# Fitting a minibinder to the loops of a cupin protein

A site made mostly of loops poses a mixed chemical problem: exposed backbone and polar side chains need hydrogen-bond partners, while neighbouring prolines and other nonpolar groups need close packing. Here the site belongs to a mannose-6-phosphate isomerase-like protein of the cupin superfamily, from Micrococcales, and the binder has 64 residues. All structures and binding effects below are computed, and none is measured.

Target sequence: MPAEATGTKLNRMKVVRESERESLWFLGDNVQMLIDGSDTEGRMVMAYQHARASSQPPLHEHDNEDEIFFILQGEIKFWTADTVVTLSAGDCILLPKDEPHTFQVSPNSEAKWLVIMTPGGFDTFYRAVGTPAQYPGPPRDWSMDSETEERLETAASACGIKLLGPPGTLPEPRG

Starting binder: MKREEPYYTIKLEKTDEGTVVLVKMFDKDGKEVYRIVRFYDTPEFAWKLDMALKFAAKKGFKRV

Predicted starting complex, target first:
């Protein structure tokens, strides 16, 4: 009853139960939105990501957001200009804005992590590129097609995400 | 060796994790400017390699 009766926020408190998460398929992975930018007046975004084995994004950097991964399950290898490191459950990494980075999920298992970004805004990118998930977890047999590639490029430009190379591209070592 | 155009090579390399396809891109003076490595998944290997080759072509790199 109270939730139905209210345009009223619970003193800016937000509860997101697992069964109620907005769930997207994003570049072959499952991203579930937890805290939107609007929930925090643009201060942060948090999402849960369930990624397939070998999942790998383009090499990229953020004009706007620092990005934090807190690993819940699996192994993820990260590359920055200065560091190559493999992390697993319980580990945390900060990927600062303006720094090129990429990662790859181990070929041996799926991975799950919380991603936290500050300030908020990356939720727009997730929604511009992603599509509503039609079942739990990553999509079966996903591949990049030209329509998705165009959405990715357009959304990245609009959201201040520099795409520096396709999946597999490694950052150049700092000079 | 100086060339008229930027170029790229495709190379098979064995690693402890398996065979990789390594796409390296060079400017006209022979300086490596991009390095793209193999993708592990068989279904994803094809589209990832296609993206790497399209990227090289879009940037003006010629295969040697």
């Amino acid at each position: 009853m109270p939730a139905e009766a209210t345009g009223t926020k619970l003193n800016r408190m937000k509860v997101v139960r697992e069964s109620e998460r907005e769930s997207l398929w994003f570049l072959g992975d499952n991203v579930q939105m937890l805290i939107d930018g609007s929930d925090t007046e643009g201060r942060m975004v948090m999402a849960y990501q369930h990624a397939r084995a070998s999942s790998q994004p383009p090499l990229h950097e953020h004009d706007n957001e620092d990005e934090i991964f807190f690993i819940l399950q699996g192994e993820i290898k990260f590359w920055t200009a200065d560091t190559v490191v493999t992390l697993s459950a319980g580990d945390c990494i900060l990927l600062p804005k303006d720094e090129p980075h990429t990662f790859q999920v181990s070929p041996n298992s799926e991975a799950k992590w919380l991603v936290i970004m500050t300030p908020g805004g990356f939720d727009t990118f997730y929604r511009a590129v992603g599509t509503p998930a039609q079942y739990p977890g990553p999509p079966r047999d996903w591949s990049m097609d030209s329509e998705t590639e165009e959405r990715l490029e357009t959304a990245a430009s609009a959201c201040g995400i520099k795409l520096l190379g396709p999946p597999g591209t490694l950052p150049e070592p700092r000079g | 060796m100086k060339r008229e155009e930027p170029y790229y090579t495709i190379k098979l390399e064995k690693t402890d994790e398996g065979t990789v396809v390594l796409v390296k891109m060079f400017d006209k003076d022979g300086k490596e400017v991009y390095r793209i490595v193999r993708f592990y998944d068989t279904p994803e290997f094809a589209w990832k390699l296609d993206m790497a080759l399209k990227f090289a072509a879009k940037k003006g790199f010629k295969r040697v």

Each mutant is made from the running best, initially the starting binder. Mutations always refer to the binder, and target residues are labelled as such.

## Mutant 1: Y34F, E44P, A52L

In the first helix, E44 forms a salt bridge with target R52 and A52 grazes target P166. Y34, on the third strand, brushes target L164. The mutant's predicted affinity falls sharply, and no reliable complex emerges. Proline removes the charge pair and may disturb the helix, although any of the three mutations could contribute.

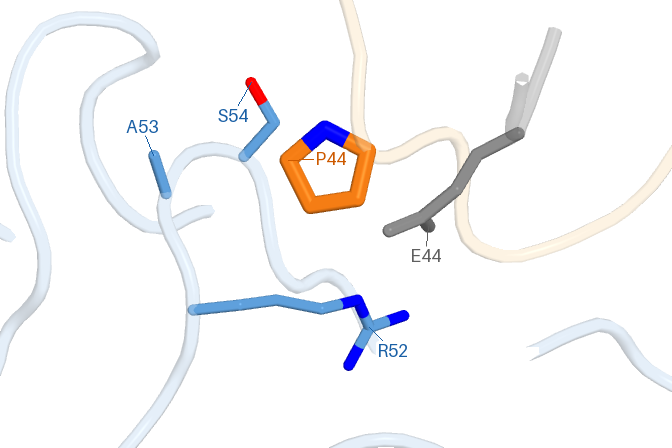
E44P laid onto the earlier pose near target R52, A53 and S54, with the old side chain gray, the new one orange and target residues blue. Here and below, any dashes link polar atoms that lie close in one sampled model; the discussion ignores those that don't recur across predictions.

## Mutant 2: I36F, F39L, E44A

On the third strand, I36 rests against target P166, G168 and T169, and F39 skims target Q56. E44 pairs with target R52. The computed consequence for complex formation is a large loss, with no dependable pose. Reshaping the strand's surface while removing a salt bridge may cost too much at once.

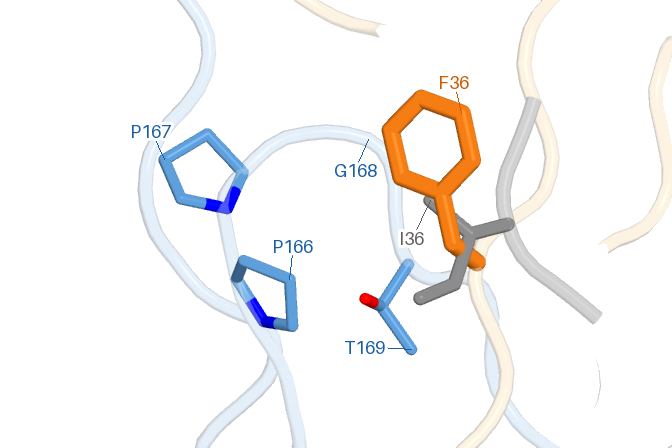
I36F beside target P166, P167, G168 and T169.

## Mutant 3: V37S, D41E, E44R

V37 shares a backbone hydrogen bond with target G168 and packs against target L170. Loop residue D41 has no steady partner, while E44 has target R52. The prediction is probably a much worse binder, whose placement is uncertain. Serine offers less nonpolar surface, and arginine could repel target R52.

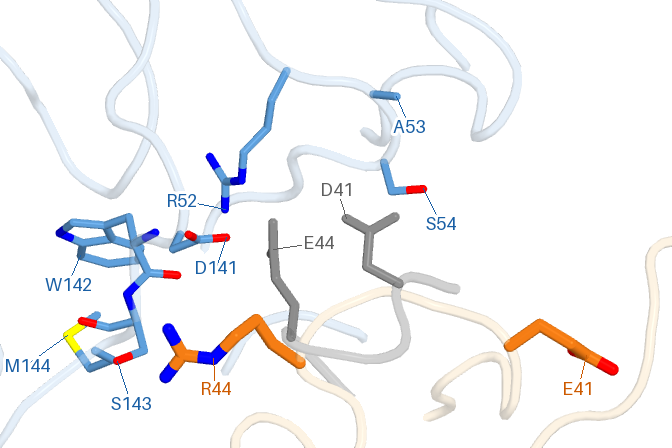
E44R and D41E laid onto the earlier pose, near target R52, S54 and W142.

## Mutant 4: F39Y, D41N, E44K

F39 lightly touches target Q56, D41 makes no lasting contact, and E44 holds its salt bridge. Against the running best, this mutant likely loses heavily on predicted binding. No trustworthy pose results. Charge reversal beside target R52 is again a plausible cause, though it is not isolated.

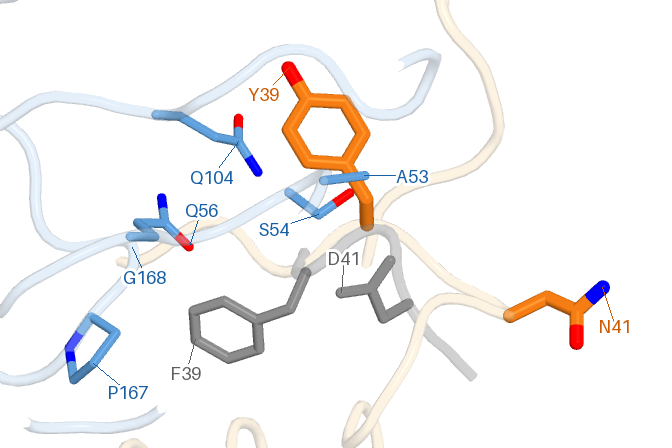
F39Y and D41N laid onto the earlier pose, near target S54, Q56 and Q104.

## Mutant 5: F39Y

This mutation adds a hydroxyl to the ring that grazes target Q56. The mutant behaves as a compromised binder in the prediction. Y39 packs against target Q104 and P107, so the contacts do not explain the loss. The larger drop in mutant 4 suggests that D41N or E44K does additional harm there.

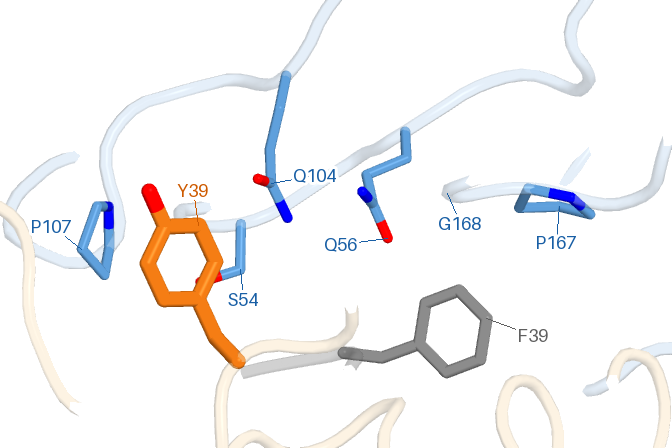
F39Y among target S54, Q56, Q104 and P107.

## Mutant 6: E17D

E17 sits in a loop without steady target contact, and aspartate shortens it by one methylene. With E17D, the modelled binder may well hold the target more avidly, and it becomes the running best.

D17 meets target P107 and the pose shifts. The backbone bond to target L170 passes from R35 to I36, which leaves target P166 and G168. V37 gains target T169, and the R38 backbone bonds to target Q56. The shorter side chain perhaps lets the loop settle against the target and reseat the strand.

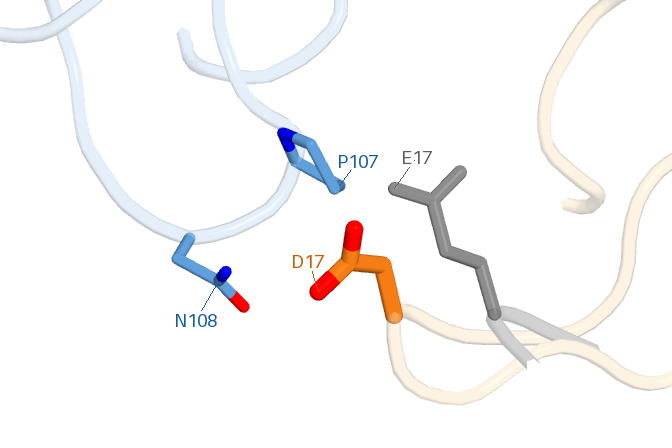
E17D beside target P107 and N108.

## Mutant 7: I36M, R38M, F39Y

The I36 backbone now bonds to target L170. R38 packs against that leucine and makes backbone bonds to target Q56 and G168, while F39 skims target Q56, Q104 and P167. Predicted affinity increases, and all three mutations are carried forward.

The pose moves again: M36 covers target P166, G168 and T169, Y39 meets target Q104 and P107, and M38 makes only glancing contacts. R35 regains its backbone bond to target L170. V37 trades packing against target G168 and T169 for target W79 and a backbone bond to target Q56, while Y40 leaves target Q104. Since F39Y alone loses in mutant 5, its value may depend on its surroundings.

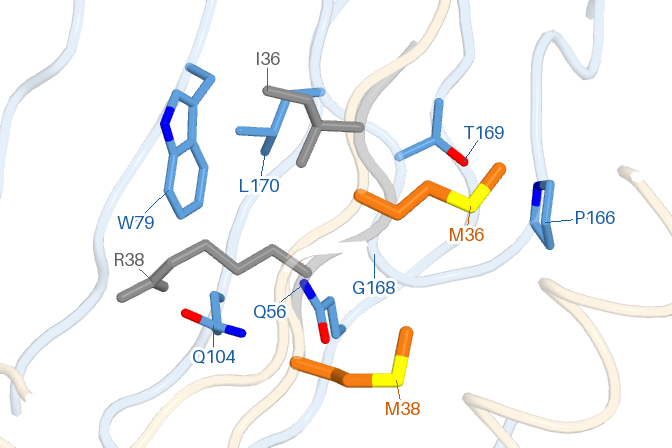
I36M and R38M near target Q56, Q104, P166, T169 and L170.

## Mutant 8: R3S, E44Q, F45I

Loop residue R3 and helix residue F45 have no steady target contacts, whereas E44 still pairs with target R52. The computed consequence for complex formation is a gain, making this the running best.

Q44 hydrogen-bonds to the backbone of target A53 and, with Y39 and T42, packs against target S54. V37 loses target W79 but gains a backbone bond to target Q104. A neutral amide may suit this loop better than a charge, although S3 and I45, still out of contact, could help indirectly.

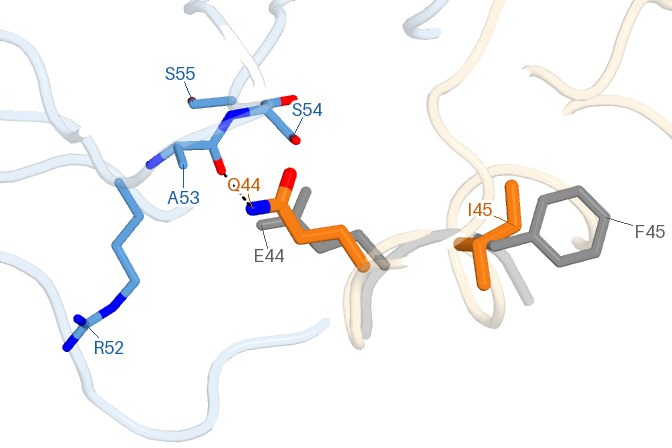
E44Q and F45I beside target R52, A53, S54 and S55.

## Mutant 9: R35K, M36R, W47Y

R35 pairs with target L170, M36 covers target P166, G168 and T169, and helix residue W47 spans target W142, S143, M144 and P167. The prediction is probably a far worse binder, without a credible pose. Arginine may bury a charge at position 36, and tyrosine may cover too little of the tryptophan's patch.

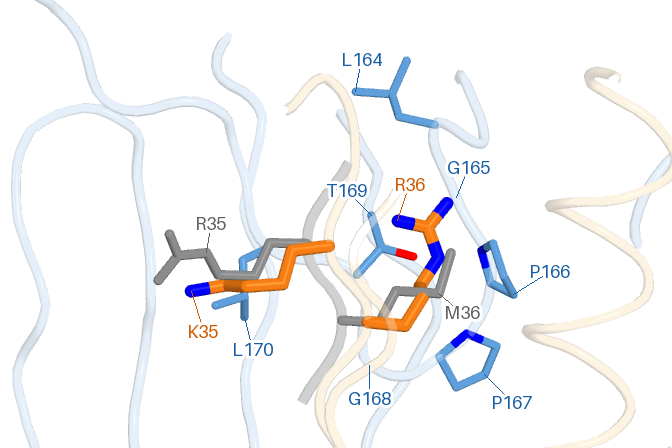
M36R and R35K laid onto the earlier pose, along target L164 to L170.

## Mutant 10: R35M

R35 both packs against target L170 and bonds to its backbone. Against the running best, R35M likely ties on predicted binding, and it is not kept. M35 loses the packing but retains the hydrogen bond, suggesting that the main chain matters most here.

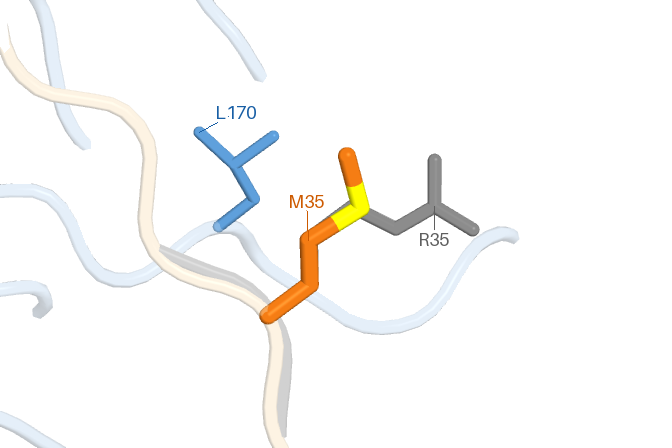
R35M beside target L170.

## Mutant 11: V21A, M36F, Y39L

V21, on the second strand, has no steady target contact. M36 lies against target P166, G168 and T169, and Y39 against target S54, Q104 and P107. The mutant behaves as a severely compromised binder in the prediction, with no reliable placement. Leucine may fit poorly where a flat ring lay, and alanine may loosen the binder's fold.

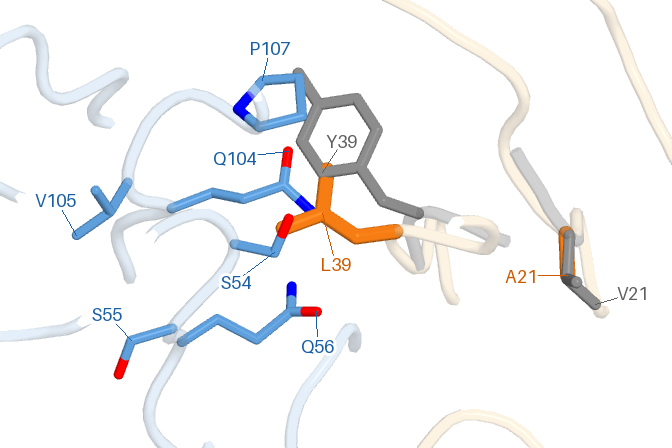
Y39L and V21A laid onto the earlier pose, with target S54, Q104 and P107.

## Mutant 12: V37I

V37 bonds through its backbone to target Q56, Q104 and G168, and touches target L170. With V37I, the modelled binder may well bind just as before, so valine stays. Isoleucine reaches target W79 but loses the bond to target Q104, changes that possibly cancel.

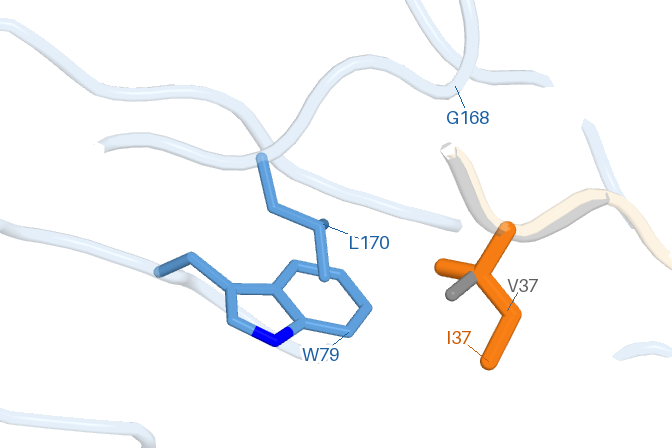
V37I among target W79, G168 and L170.

## Mutant 13: M51V, K54H, F55M

Along the helix, M51 nestles against target M144, E149, P166 and P167. K54 forms a salt bridge with target E149, and F55 covers target G165 and P166. Predicted affinity drops steeply, leaving no dependable pose. Valine is shorter and less suited to helices, histidine is mostly uncharged, and methionine lacks a ring, so each could contribute.

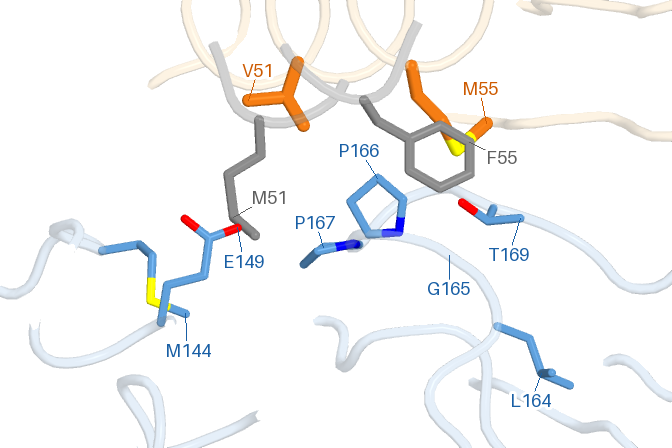
M51V and F55M near target M144, E149, G165 and P166.

## Mutant 14: S3R, M36F, Y39F

S3 has no steady partner, M36 covers target P166, G168 and T169, and Y39 meets target S54, Q104 and P107. The computed consequence for complex formation is a loss. Both phenylalanines keep those partners and R3 stays out of contact, but K54 loses its salt bridge to target E149. That may explain the decline, though the responsible mutation is unclear.

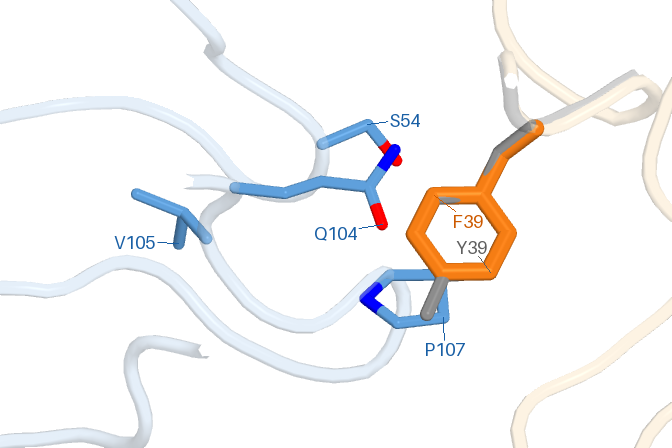
Y39F beside target S54, Q104, V105 and P107.

## Mutant 15: V37Q, M38T, T42H

V37 makes its backbone bonds and touches target L170. M38 brushes target Q56, Q104, P167 and G168, and loop residue T42 rests on target S54. The prediction is probably a much worse binder.

New hydrogen bonds nevertheless link Q37 to target Q104 and T38 to target Q56. D17 gains a salt bridge with target K77, and H42 still touches target S54. However, Q44 leaves target A53 and S54 for the backbone of target W142, and W47 loses target P167. The new polar contacts may not repay the cost of shedding water and disturbing the helix's contacts.

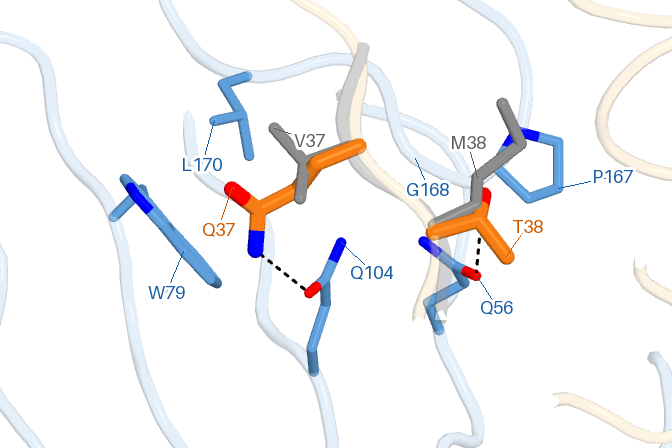
V37Q and M38T among target Q56, W79, Q104 and L170.

## Mutant 16: Q44R, K48S, F55Y

Q44 bonds to the backbone of target A53, and K48 to target Q56 and the backbone of target S54. F55 lies over target G165 and P166. Against the running best, this helix mutant likely loses by a wide margin on predicted binding, and its pose is unresolved. Serine is probably too short to replace lysine's bonds, while arginine again brings positive charge near target R52.

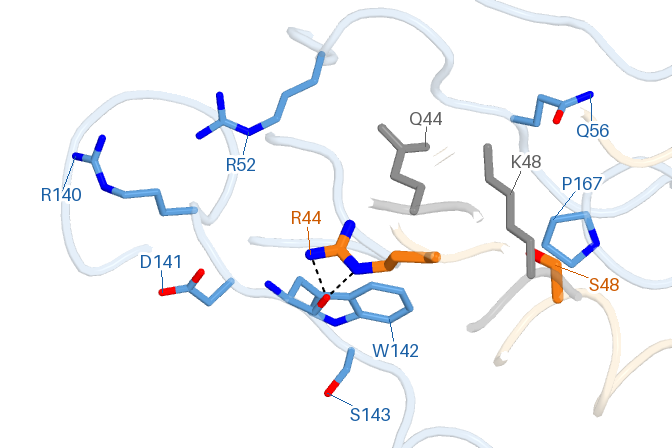
Q44R and K48S near target R52, Q56, W142 and P167.

## Mutant 17: R35M, M51L, F55Q

R35 pairs with target L170, M51 contacts target M144, E149, P166 and P167, and F55 covers target G165 and P166. The mutant behaves as a badly compromised binder in the prediction, with no convincing complex. Because R35M alone is neutral, the likelier causes are leucine's branched shape, glutamine's polarity, or both.

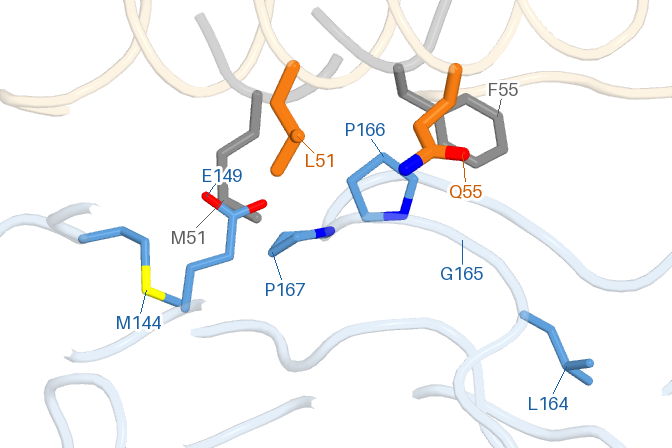
M51L and F55Q near target M144, E149, G165 and P166.

## What the target wants from a binder

The best design overall is mutant 8, which carries R3S, E17D, I36M, R38M, F39Y, E44Q and F45I. Its predicted binding is far better than that of the starting binder, and its interface is modelled with confidence.

Final binder: MKSEEPYYTIKLEKTDDGTVVLVKMFDKDGKEVYRMVMYYDTPQIAWKLDMALKFAAKKGFKRV

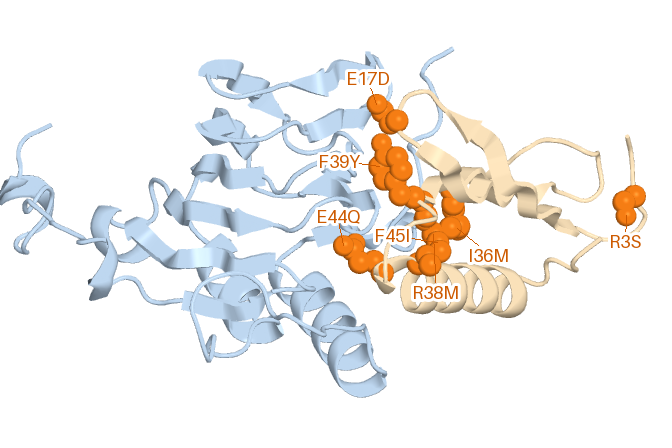
The final complex, with the target pale blue, the binder pale orange and side chains that differ from the start as orange spheres.

The predictions favor a strand whose backbone, at positions 35 and 37, pairs with target L170 and G168. Position 35 accepts arginine or methionine, and 37 accepts valine or isoleucine. The favored combination also places a flexible, nonpolar methionine at 36 over target P166, a tyrosine at 39 against target Q104 and P107, and a short aspartate at loop position 17.

On the helix, the predictions favor keeping the large nonpolar W47, M51 and F55 against the patch around target M144, P166 and P167. Long polar side chains complete the interface, with Q44 and K48 reaching target backbone and K54 pairing with target E149. The evidence for these helix positions comes from combined mutations, so their individual roles remain inferences.

The predictions disfavor combinations that put positive charge at 36 or 44, leucine at 39, polar side chains at 37, or smaller or more polar groups on the helix's nonpolar face. Added hydrogen bonds do not ensure better predicted binding, especially when existing contacts are lost in exchange.